The target was a bacterial CENP-V/GFA domain-containing protein, possibly a single domain of it.

Target sequence: MAREMTGGCQCGSVRYAVLVEDDHAYLCHCRMCQRATGGVFAALKQVSRAALRWTTREPDRRASSPIAQRGFCRDCGTPLTYEGTGADQLDLTVGSFDDAGRLRPTGHFGVESRHAAWRDTAGLPEKRTDELPHIVGKWMETSGKLPD

The site spanned several strands, a short helix and the neighbouring loops, and consisted of a small nonpolar patch bordered by charged side chains. The starting design was a helical minibinder of 63 residues.

Starting sequence: QVYPSGDLDSMSPEEQERAFEKFRRLARKSPKAAREVLRFLARHYPDSPAGRRILARLERELQ

The two are predicted to dock like this:
């Protein structure tokens, strides 16, 4: 099931193409992943380093630990990668994929740091962006379109 | 100390050989996978010496 997928940062300065062999992703609950991505967990897809091509500009990188770096867009801040020293694999953030909805979580790591209150959100109130008049108003005044 | 970018030409000869083996393994899974691998290399590494070498090796094996 080899397939090319594409992705990048919010502003478009950093883009990639990657050949994936499946649609599997995973959730990492470790505290470093939580802080690096700003979520209560990180959704990540492991890919082969050789099968990844940065099609515009490479991300900027910061050390995450003595054995890993994290890539991000310096212009918009989008977190993009987790990269272990010397590894043949790296992780891309699921949220950076253009077609993130194709990916499926198949496992959890770092579960000792999982925030249990965030596991089940069924039954919480839900609203669409176009149901928020204040937000819609500001977007229409500023850019003439809704956020996408 | 720092993991290099995903650029094939930035990899050591040993890393490039592991990259070739990965592409070969993927390409051998099916005729469709083979087409996807070859297309990916041709599209994204047209001027890469490593990419061109890997593509040529795969084309010879997959005839």
């Amino acid at each position: 099931m080899a397939r090319e997928m594409t992705g990048g940062c919010q502003c478009g300065s950093v883009r990639y193409a990657v050949l994936v062999e499946d649609d599997h992703a995973y959730l990492c609950h470790c505290r470093m992943c939580q802080r690096a991505t700003g979520g209560v967990f990180a959704a990540l897809k492991q890919v082969s380093r050789a099968a990844l091509r940065w099609t515009t500009r490479e991300p900027d990188r910061r050390a995450s630990s003595p054995i890993a770096q994290r890539g991000f867009c310096r212009d918009c801040g989008t977190p993009l990668t987790y990269e272990g020293t010397g590894a043949d694999q790296l992780d891309l953030t699921v949220g950076s994929f253009d077609d993130a909805g194709r990916l499926r979580p198949t496992g959890h790591f770092g579960v000792e740091s999982r925030h249990a209150a965030w596991r089940d959100t069924a039954g919480l109130p839900e609203k669409r962006t176009d149901e928020l008049p204040h937000i819609v108003g500001k977007w229409m005044e500023t850019s003439g379109k809704l956020p996408d | 100390q720092v993991y290099p970018s995903g650029d094939l030409d930035s990899m050591s000869p040993e890393e490039q050989e592991r990259a070739f083996e990965k592409f070969r393994r993927l390409a051998r899974k099916s005729p469709k996978a083979a087409r996807e691998v070859l297309r990916f290399l041709a599209r994204h590494y047209p001027d890469s010496p490593a990419g061109r070498r890997i593509l040529a090796r795969l084309e010879r094996e997959l005839q």

In that design, Phe23 on the binder's first helix and Phe40 on its second covered the patch around target Leu19 and Ala51. The binder's N-terminal loop ran past target Arg49 and Ala50, and its basic side chains paired with target Glu4, Glu21 and Asp88. All structures and binding effects described here were computed and would need testing at the bench. Each step modified the incumbent, meaning the best design up to that point.

## Step 1: Phe40Tyr

Phe40Tyr, in the binder's second helix, ranked far worse than the starting design. Phe40 had lain against target Glu4, Ala17, Val18, Leu19 and Ala51, whereas the tyrosine variant could not be placed on the target with confidence. Tyrosine adds only a hydroxyl, so this largely nonpolar surface probably lacked either the room or a hydrogen-bonding partner for it. The starting design remained the incumbent.

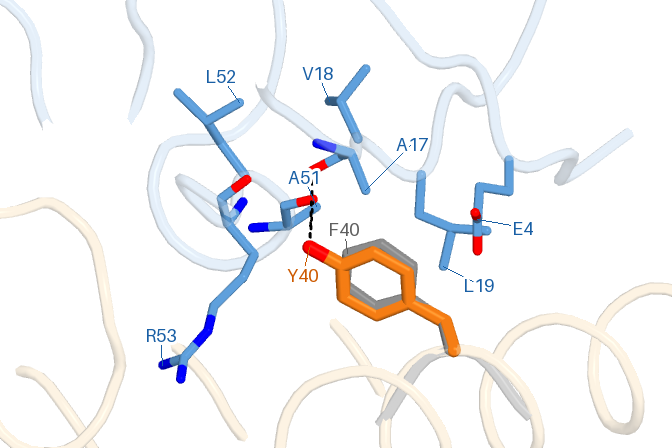
Phe40Tyr, with the old side chain in gray, the new one in orange, and target residues including Ala17, Val18, Leu19 and Ala51 in blue. In every panel, a dashed line is a polar contact in that particular model; the description keeps to bonds found in a majority of the models.

## Step 2: Met11Tyr and Lys22Leu

Met11Tyr in the N-terminal loop and Lys22Leu in the first helix were together predicted to improve binding, and both were kept. Tyr11 rested on target Arg49 and Ala50, as methionine had. Leu22 gave up the lysine's salt bridge to target Glu21 but stayed against Ser48. Binder Lys29 also lost its bridge to Glu21, and binder Leu8 and Arg18 lost some packing. The contacts alone did not explain the gain, although less flexible side chains may have fitted the target's short helix better.

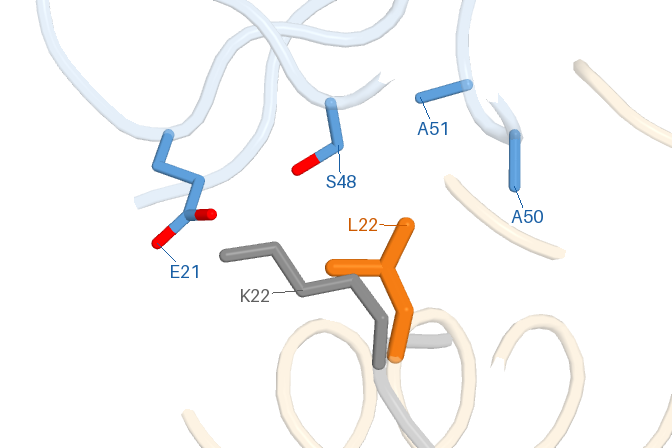
Lys22Leu beside target Glu21, Ser48, Ala50 and Ala51.

## Step 3: Arg18Asn and Lys29Leu

With Arg18Asn and Lys29Leu, both in the first helix, computed binding went down sharply, and the pair was dropped. Arg18 had formed a salt bridge with target Asp88, despite lying near the like charge of target Arg49, while Lys29 had only grazed target Met1 and Glu21. The variant had no reliable bound model. Removing two positive charges near acidic target residues was a plausible cause, but their effects could not be separated.

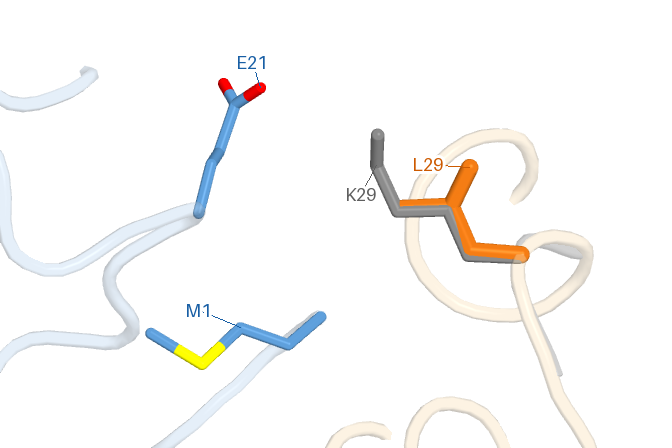
Lys29Leu, overlaid on the incumbent's pose, near target Met1 and Glu21.

## Step 4: Gly6Asp and Arg18His

The loop substitution Gly6Asp, combined with Arg18His, ranked lower than the incumbent and was not retained. Gly6 had made only glancing contact with target Leu52 and Trp54, and the aspartate gained a salt bridge to target Arg49. His18, however, lost the bridge to target Asp88 and found no lasting replacement, while binder Lys32 came close to the like-charged target Arg3. This second setback involving Arg18 suggested that its bridge mattered, though losing glycine's backbone freedom could also have contributed.

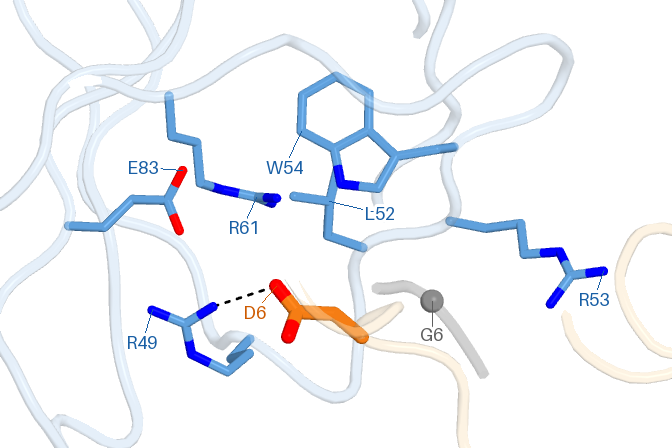
Gly6Asp with target Arg49, Leu52, Arg53 and Trp54 among its neighbours.

## Step 5: Tyr11Met and Ala33Asp

Reverting the loop with Tyr11Met while introducing Ala33Asp in the second helix left the ranking essentially unchanged, so the incumbent stood. Met11 touched target Ala50 but lacked the tyrosine's packing against Arg49. Where Ala33 had scarcely reached target Ala2, Asp33 lay against Met1 and Ala2 and accepted a hydrogen bond from the Ala2 backbone. Binder Leu8 and Lys32 also picked up contacts with target Ala50 and Met1, respectively. A loss and a gain may have cancelled, or both substitutions may have been nearly neutral.

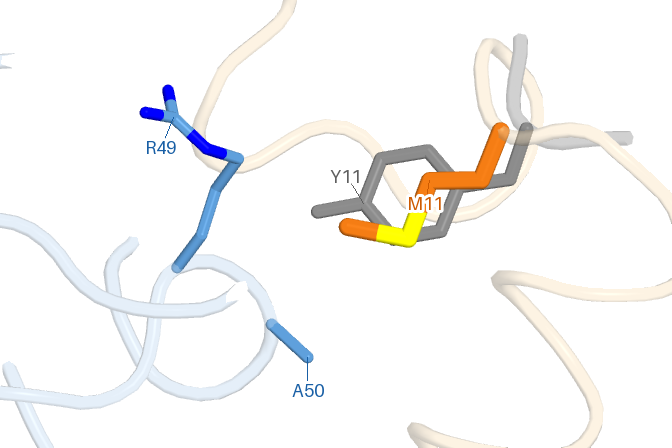
Tyr11Met next to target Arg49 and Ala50.

## Step 6: Glu15Asp, Phe23Gly, Glu36Pro and Phe40Arg

The variant carrying Glu15Asp, Phe23Gly, Glu36Pro and Phe40Arg was far inferior by the score and was discarded. No trustworthy pose emerged. In the incumbent, both phenylalanines had covered target Leu19 and Ala51, Glu15 had paired with target Arg49, and Glu36 had sat at the fringe. The substitutions removed both rings, brought a charge to the nonpolar patch, and put glycine and proline into helices, which they tend to destabilize. Any of these could have done the damage.

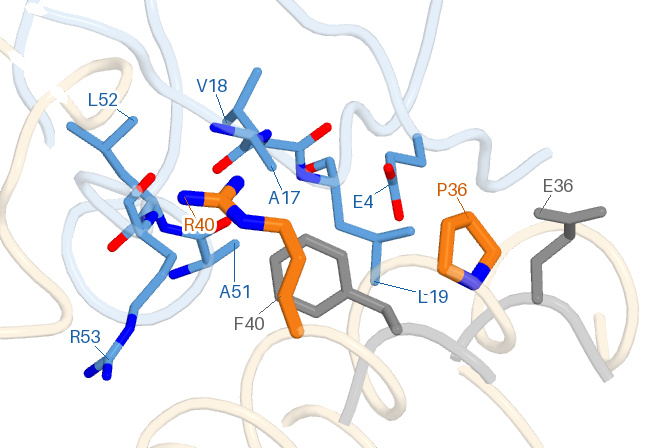
Phe40Arg and Glu36Pro, superimposed on the incumbent's pose, with target Glu4, Ala17, Leu19 and Ala51.

## Step 7: Tyr11Ser, Ala19Leu, Glu36Asp and Tyr45Val

Together, Tyr11Ser, Ala19Leu, Glu36Asp and Tyr45Val were predicted to impair binding severely, and none was carried forward. Tyr11 had leaned on target Arg49 and Ala50, and Tyr45, in the loop after the second helix, on target Arg53. Binder Ala19 and Glu36 had made only marginal contacts. With the variant's placement uncertain, one inference was that serine and valine could not replace the broad rings lying against the arginines. The binder's new leucine might also have crowded target Ala50.

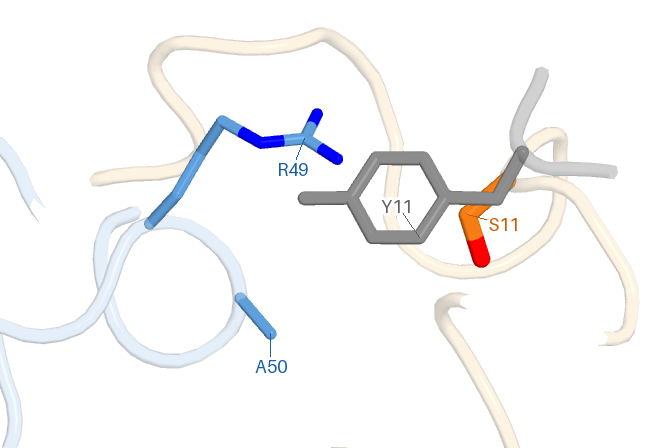
Tyr11Ser, laid onto the incumbent's pose, beside target Arg49 and Ala50.

## Step 8: Ala33Asp and His44Leu

Ala33Asp returned alongside His44Leu, and this pair of second-helix substitutions ranked higher, giving a new incumbent. Asp33 again met target Met1 and Ala2 and hydrogen-bonded to the Ala2 backbone. Leu44 lost the histidine's hydrogen bond and packing with target Glu4, but kept contact with target Ala17 and Arg53, including the backbone hydrogen bond to the latter. Binder Lys29 regained its bridge to target Glu21, and binder Lys32 reached Met1. Leucine may have suited the alanine methyl and arginine's aliphatic stem better, although it was never tested alone.

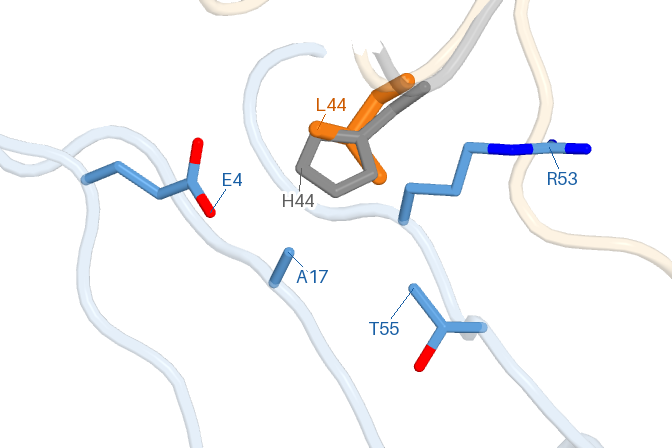
His44Leu among target Glu4, Ala17, Arg53 and Thr55.

## Step 9: Leu26Ile

With Leu26Ile alone, in the first helix, computed binding went up, and the isoleucine was adopted. Both side chains lay against target Glu21, so the gain belonged to this substitution without any new contact to account for it. Branching nearer the backbone may simply have given a better fit.

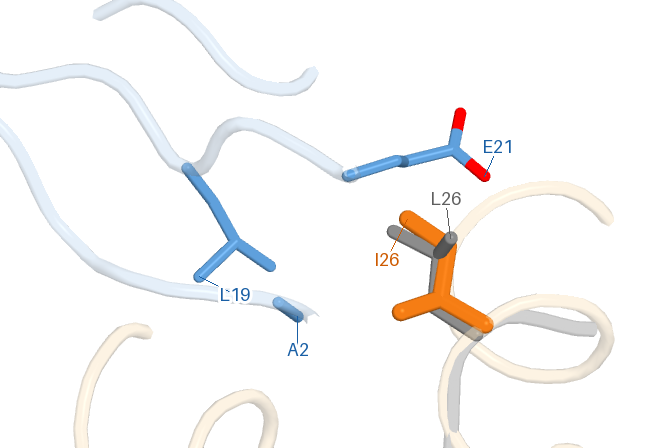
Leu26Ile near target Ala2, Leu19 and Glu21.

## Step 10: Tyr45Arg

Tyr45Arg ranked far lower, and the tyrosine stayed. Its ring had rested against target Arg53, and without it the complex could not be modelled confidently. An aromatic face is a good partner for arginine, whereas a second arginine probably removed that packing and added repulsion. This also made Tyr45Val a plausible contributor to the result of step 7.

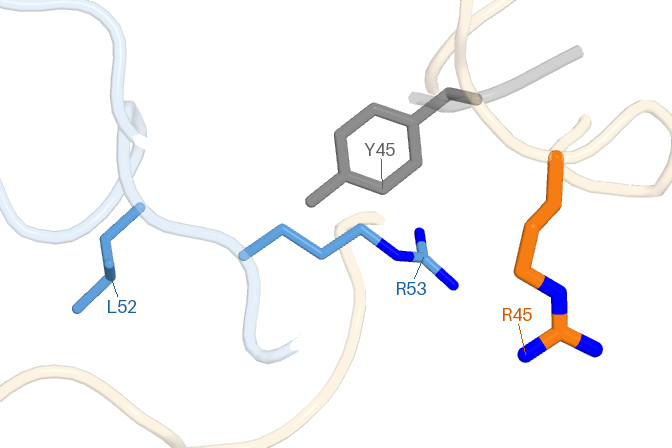
Tyr45Arg, overlaid on the incumbent's pose, with target Leu52 and Arg53.

## Step 11: Val2Arg, Asp7Asn, Lys32Glu and Glu36Ala

Val2Arg and Asp7Asn in the loop, with Lys32Glu and Glu36Ala in the second helix, proved superior by the score, and all four entered the incumbent. Arg2 only brushed target Gly86, as valine had, and Asn7 gave up a salt bridge to target Arg53. Glu32 and Ala36 kept their predecessors' contacts with target Met1 and Ala2, respectively. Packing was lost between binder Tyr3 and target Arg49, and between binder Asp33 and target Ala2. These contacts offered no clear explanation, though reversing the charge at position 32 may have helped near target Arg3.

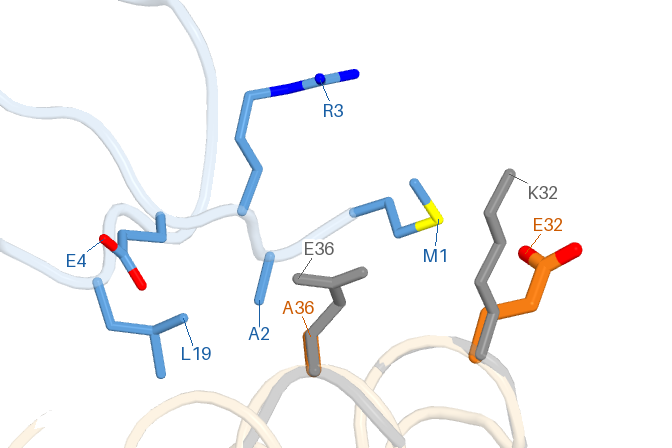
Glu36Ala and Lys32Glu alongside target Met1, Ala2, Arg3 and Glu4.

## Step 12: Glu32Asp

Glu32Asp ranked about level with the incumbent, which kept its glutamate. The shorter acid still touched target Met1, and a new hydrogen bond from binder Gln1 to the backbone of target Pro66 brought no evident benefit. With the negative charge preserved, side-chain length appeared to matter little here.

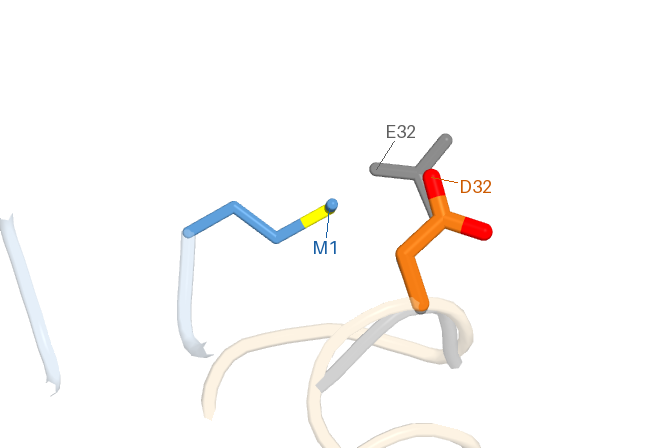
Glu32Asp beside target Met1.

## Step 13: Tyr11Glu and Phe40Asp

Tyr11Glu with Phe40Asp sent computed binding steeply down, and both were rejected. Tyr11 had hydrogen-bonded to the backbone of target Arg49 and lain on Ala50, while Phe40 had covered the patch around target Leu19. The variant yielded no dependable pose. The cost of burying a carboxylate on that patch was a likely cause, consistent with step 1, though losing Tyr11 may have added to it.

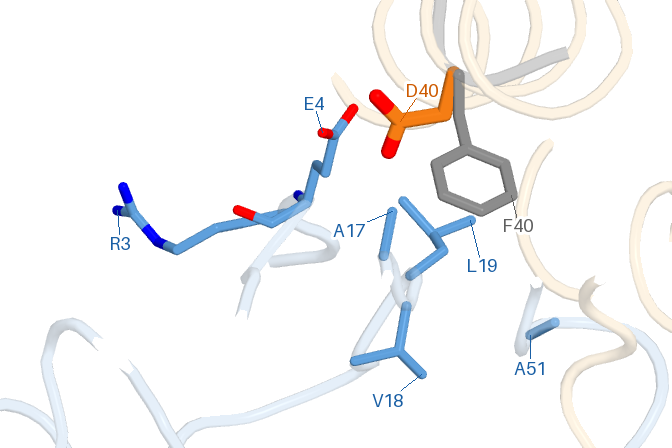
Phe40Asp, superimposed on the incumbent's pose, with target Glu4, Ala17, Val18, Leu19 and Ala51.

## Step 14: Arg43Asp and Glu59Arg

Two charge reversals, Arg43Asp in the second helix and Glu59Arg in the third, were predicted to impair binding, and the incumbent was retained. Arg43 had formed a salt bridge with target Glu4, whereas Asp43 made no persistent contact. Position 59 had no stable contact with the target in either form. The lost bridge was therefore the likelier cause, although an effect of Arg59 on the binder itself could not be excluded.

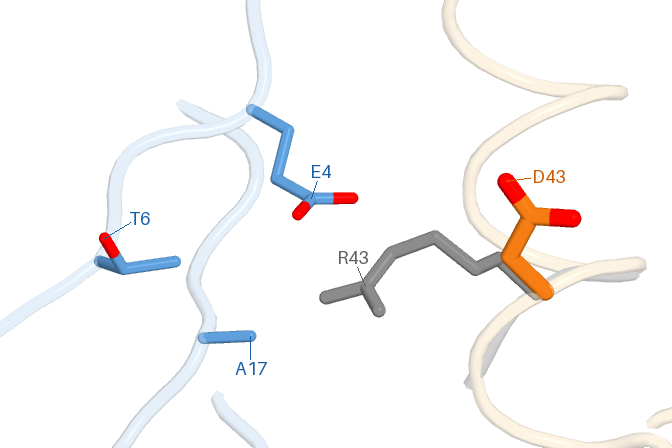
Arg43Asp near target Glu4, Thr6 and Ala17.

## Step 15: Gly6Arg, Ile26Leu, Glu32Lys and Asp33Ala

Gly6Arg plus the reversions Ile26Leu, Glu32Lys and Asp33Ala ranked much worse and was set aside. Arg6 pressed against the like-charged target Arg49, and Lys32, while still on target Met1, lay near target Arg3. Ala33 lost the aspartate's contact with Met1 and its hydrogen bond to target Ala2. Leu26 touched Ala2 as well as target Glu21, but undid the substitution favored in step 9. Binder Pro4, Tyr11 and Leu22 also lost interactions with target Arg49 or Ala50. Repulsion and lost contacts probably compounded one another.

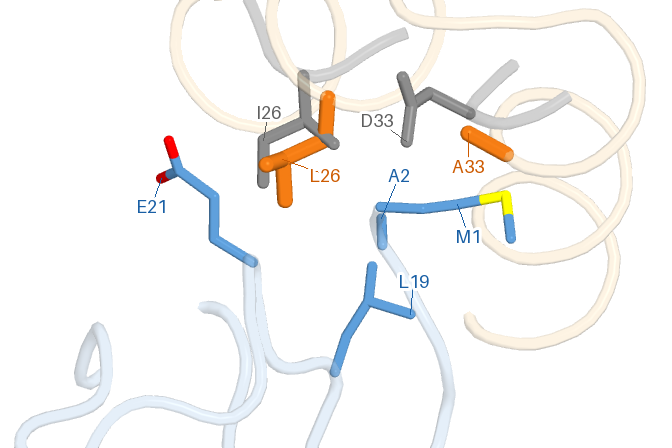
Ile26Leu and Asp33Ala with target Met1, Ala2, Leu19 and Glu21.

## Step 16: Asn7Lys and Tyr11Phe

The loop substitutions Asn7Lys and Tyr11Phe were together inferior by the score, and neither was kept. Asn7 had hardly touched target Arg53, while Lys7 formed a salt bridge with target Glu58 but approached the positive Arg61. Phe11 lay against target Arg49 and Ala50 without the tyrosine's hydrogen bond to the Arg49 backbone. Binder Tyr3, Pro4 and Leu22 also lost packing. The missing hydroxyl, the added charge or both could have unsettled the loop.

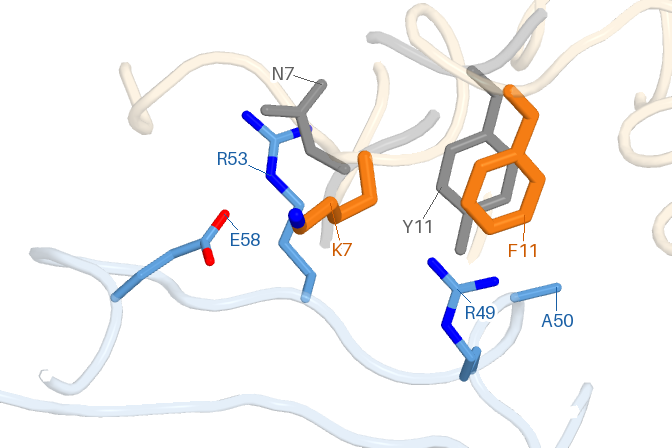
Tyr11Phe and Asn7Lys among target Arg49, Ala50, Arg53 and Glu58.

## The resulting design

The best design was the incumbent from step 11, which ranked far better than the start and had a confidently predicted interface. It carried Val2Arg, Asp7Asn, Met11Tyr, Lys22Leu, Leu26Ile, Lys32Glu, Ala33Asp, Glu36Ala and His44Leu.

Final sequence: QRYPSGNLDSYSPEEQERAFELFRRIARKSPEDARAVLRFLARLYPDSPAGRRILARLERELQ

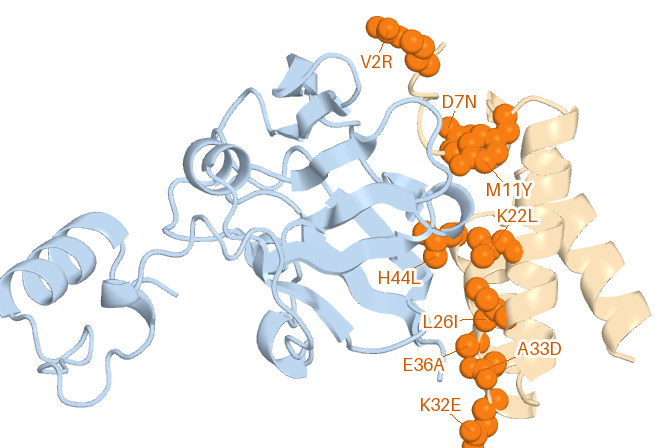
The whole final complex, with the target in pale blue, the binder in pale orange, and side chains that differ from the start as orange spheres.

At the centre of the site, the predictions favored nonpolar cover for target Leu19 and Ala51, supplied by binder Phe40 and Phe23, though only Phe40 was tested alone. Around these they favored aliphatic side chains: Ile26 against target Glu21 and, on evidence from paired substitutions, Leu22 by target Ser48 and Leu44 by target Ala17. Tyrosines suited the flanking arginines, with binder Tyr45 on target Arg53 and Tyr11 bonded to the backbone of target Arg49. Binder Tyr3 and Ser5, never varied, added modelled hydrogen bonds to target Thr85 and Glu58.

At the rim, the favored design offered positive charges to the target's acids, with Arg18 facing Asp88, Arg25 and Lys29 facing Glu21, and Arg43 facing Glu4. It placed acids at binder positions 32 and 33, beside the target's N-terminus. The predictions disfavored a hydroxyl or charge at position 40 and arginine at 45, as well as combinations that removed Arg18 or Arg43, put glycine and proline into the interface helices, or added positive charge at positions 6 or 7 near the target's arginines.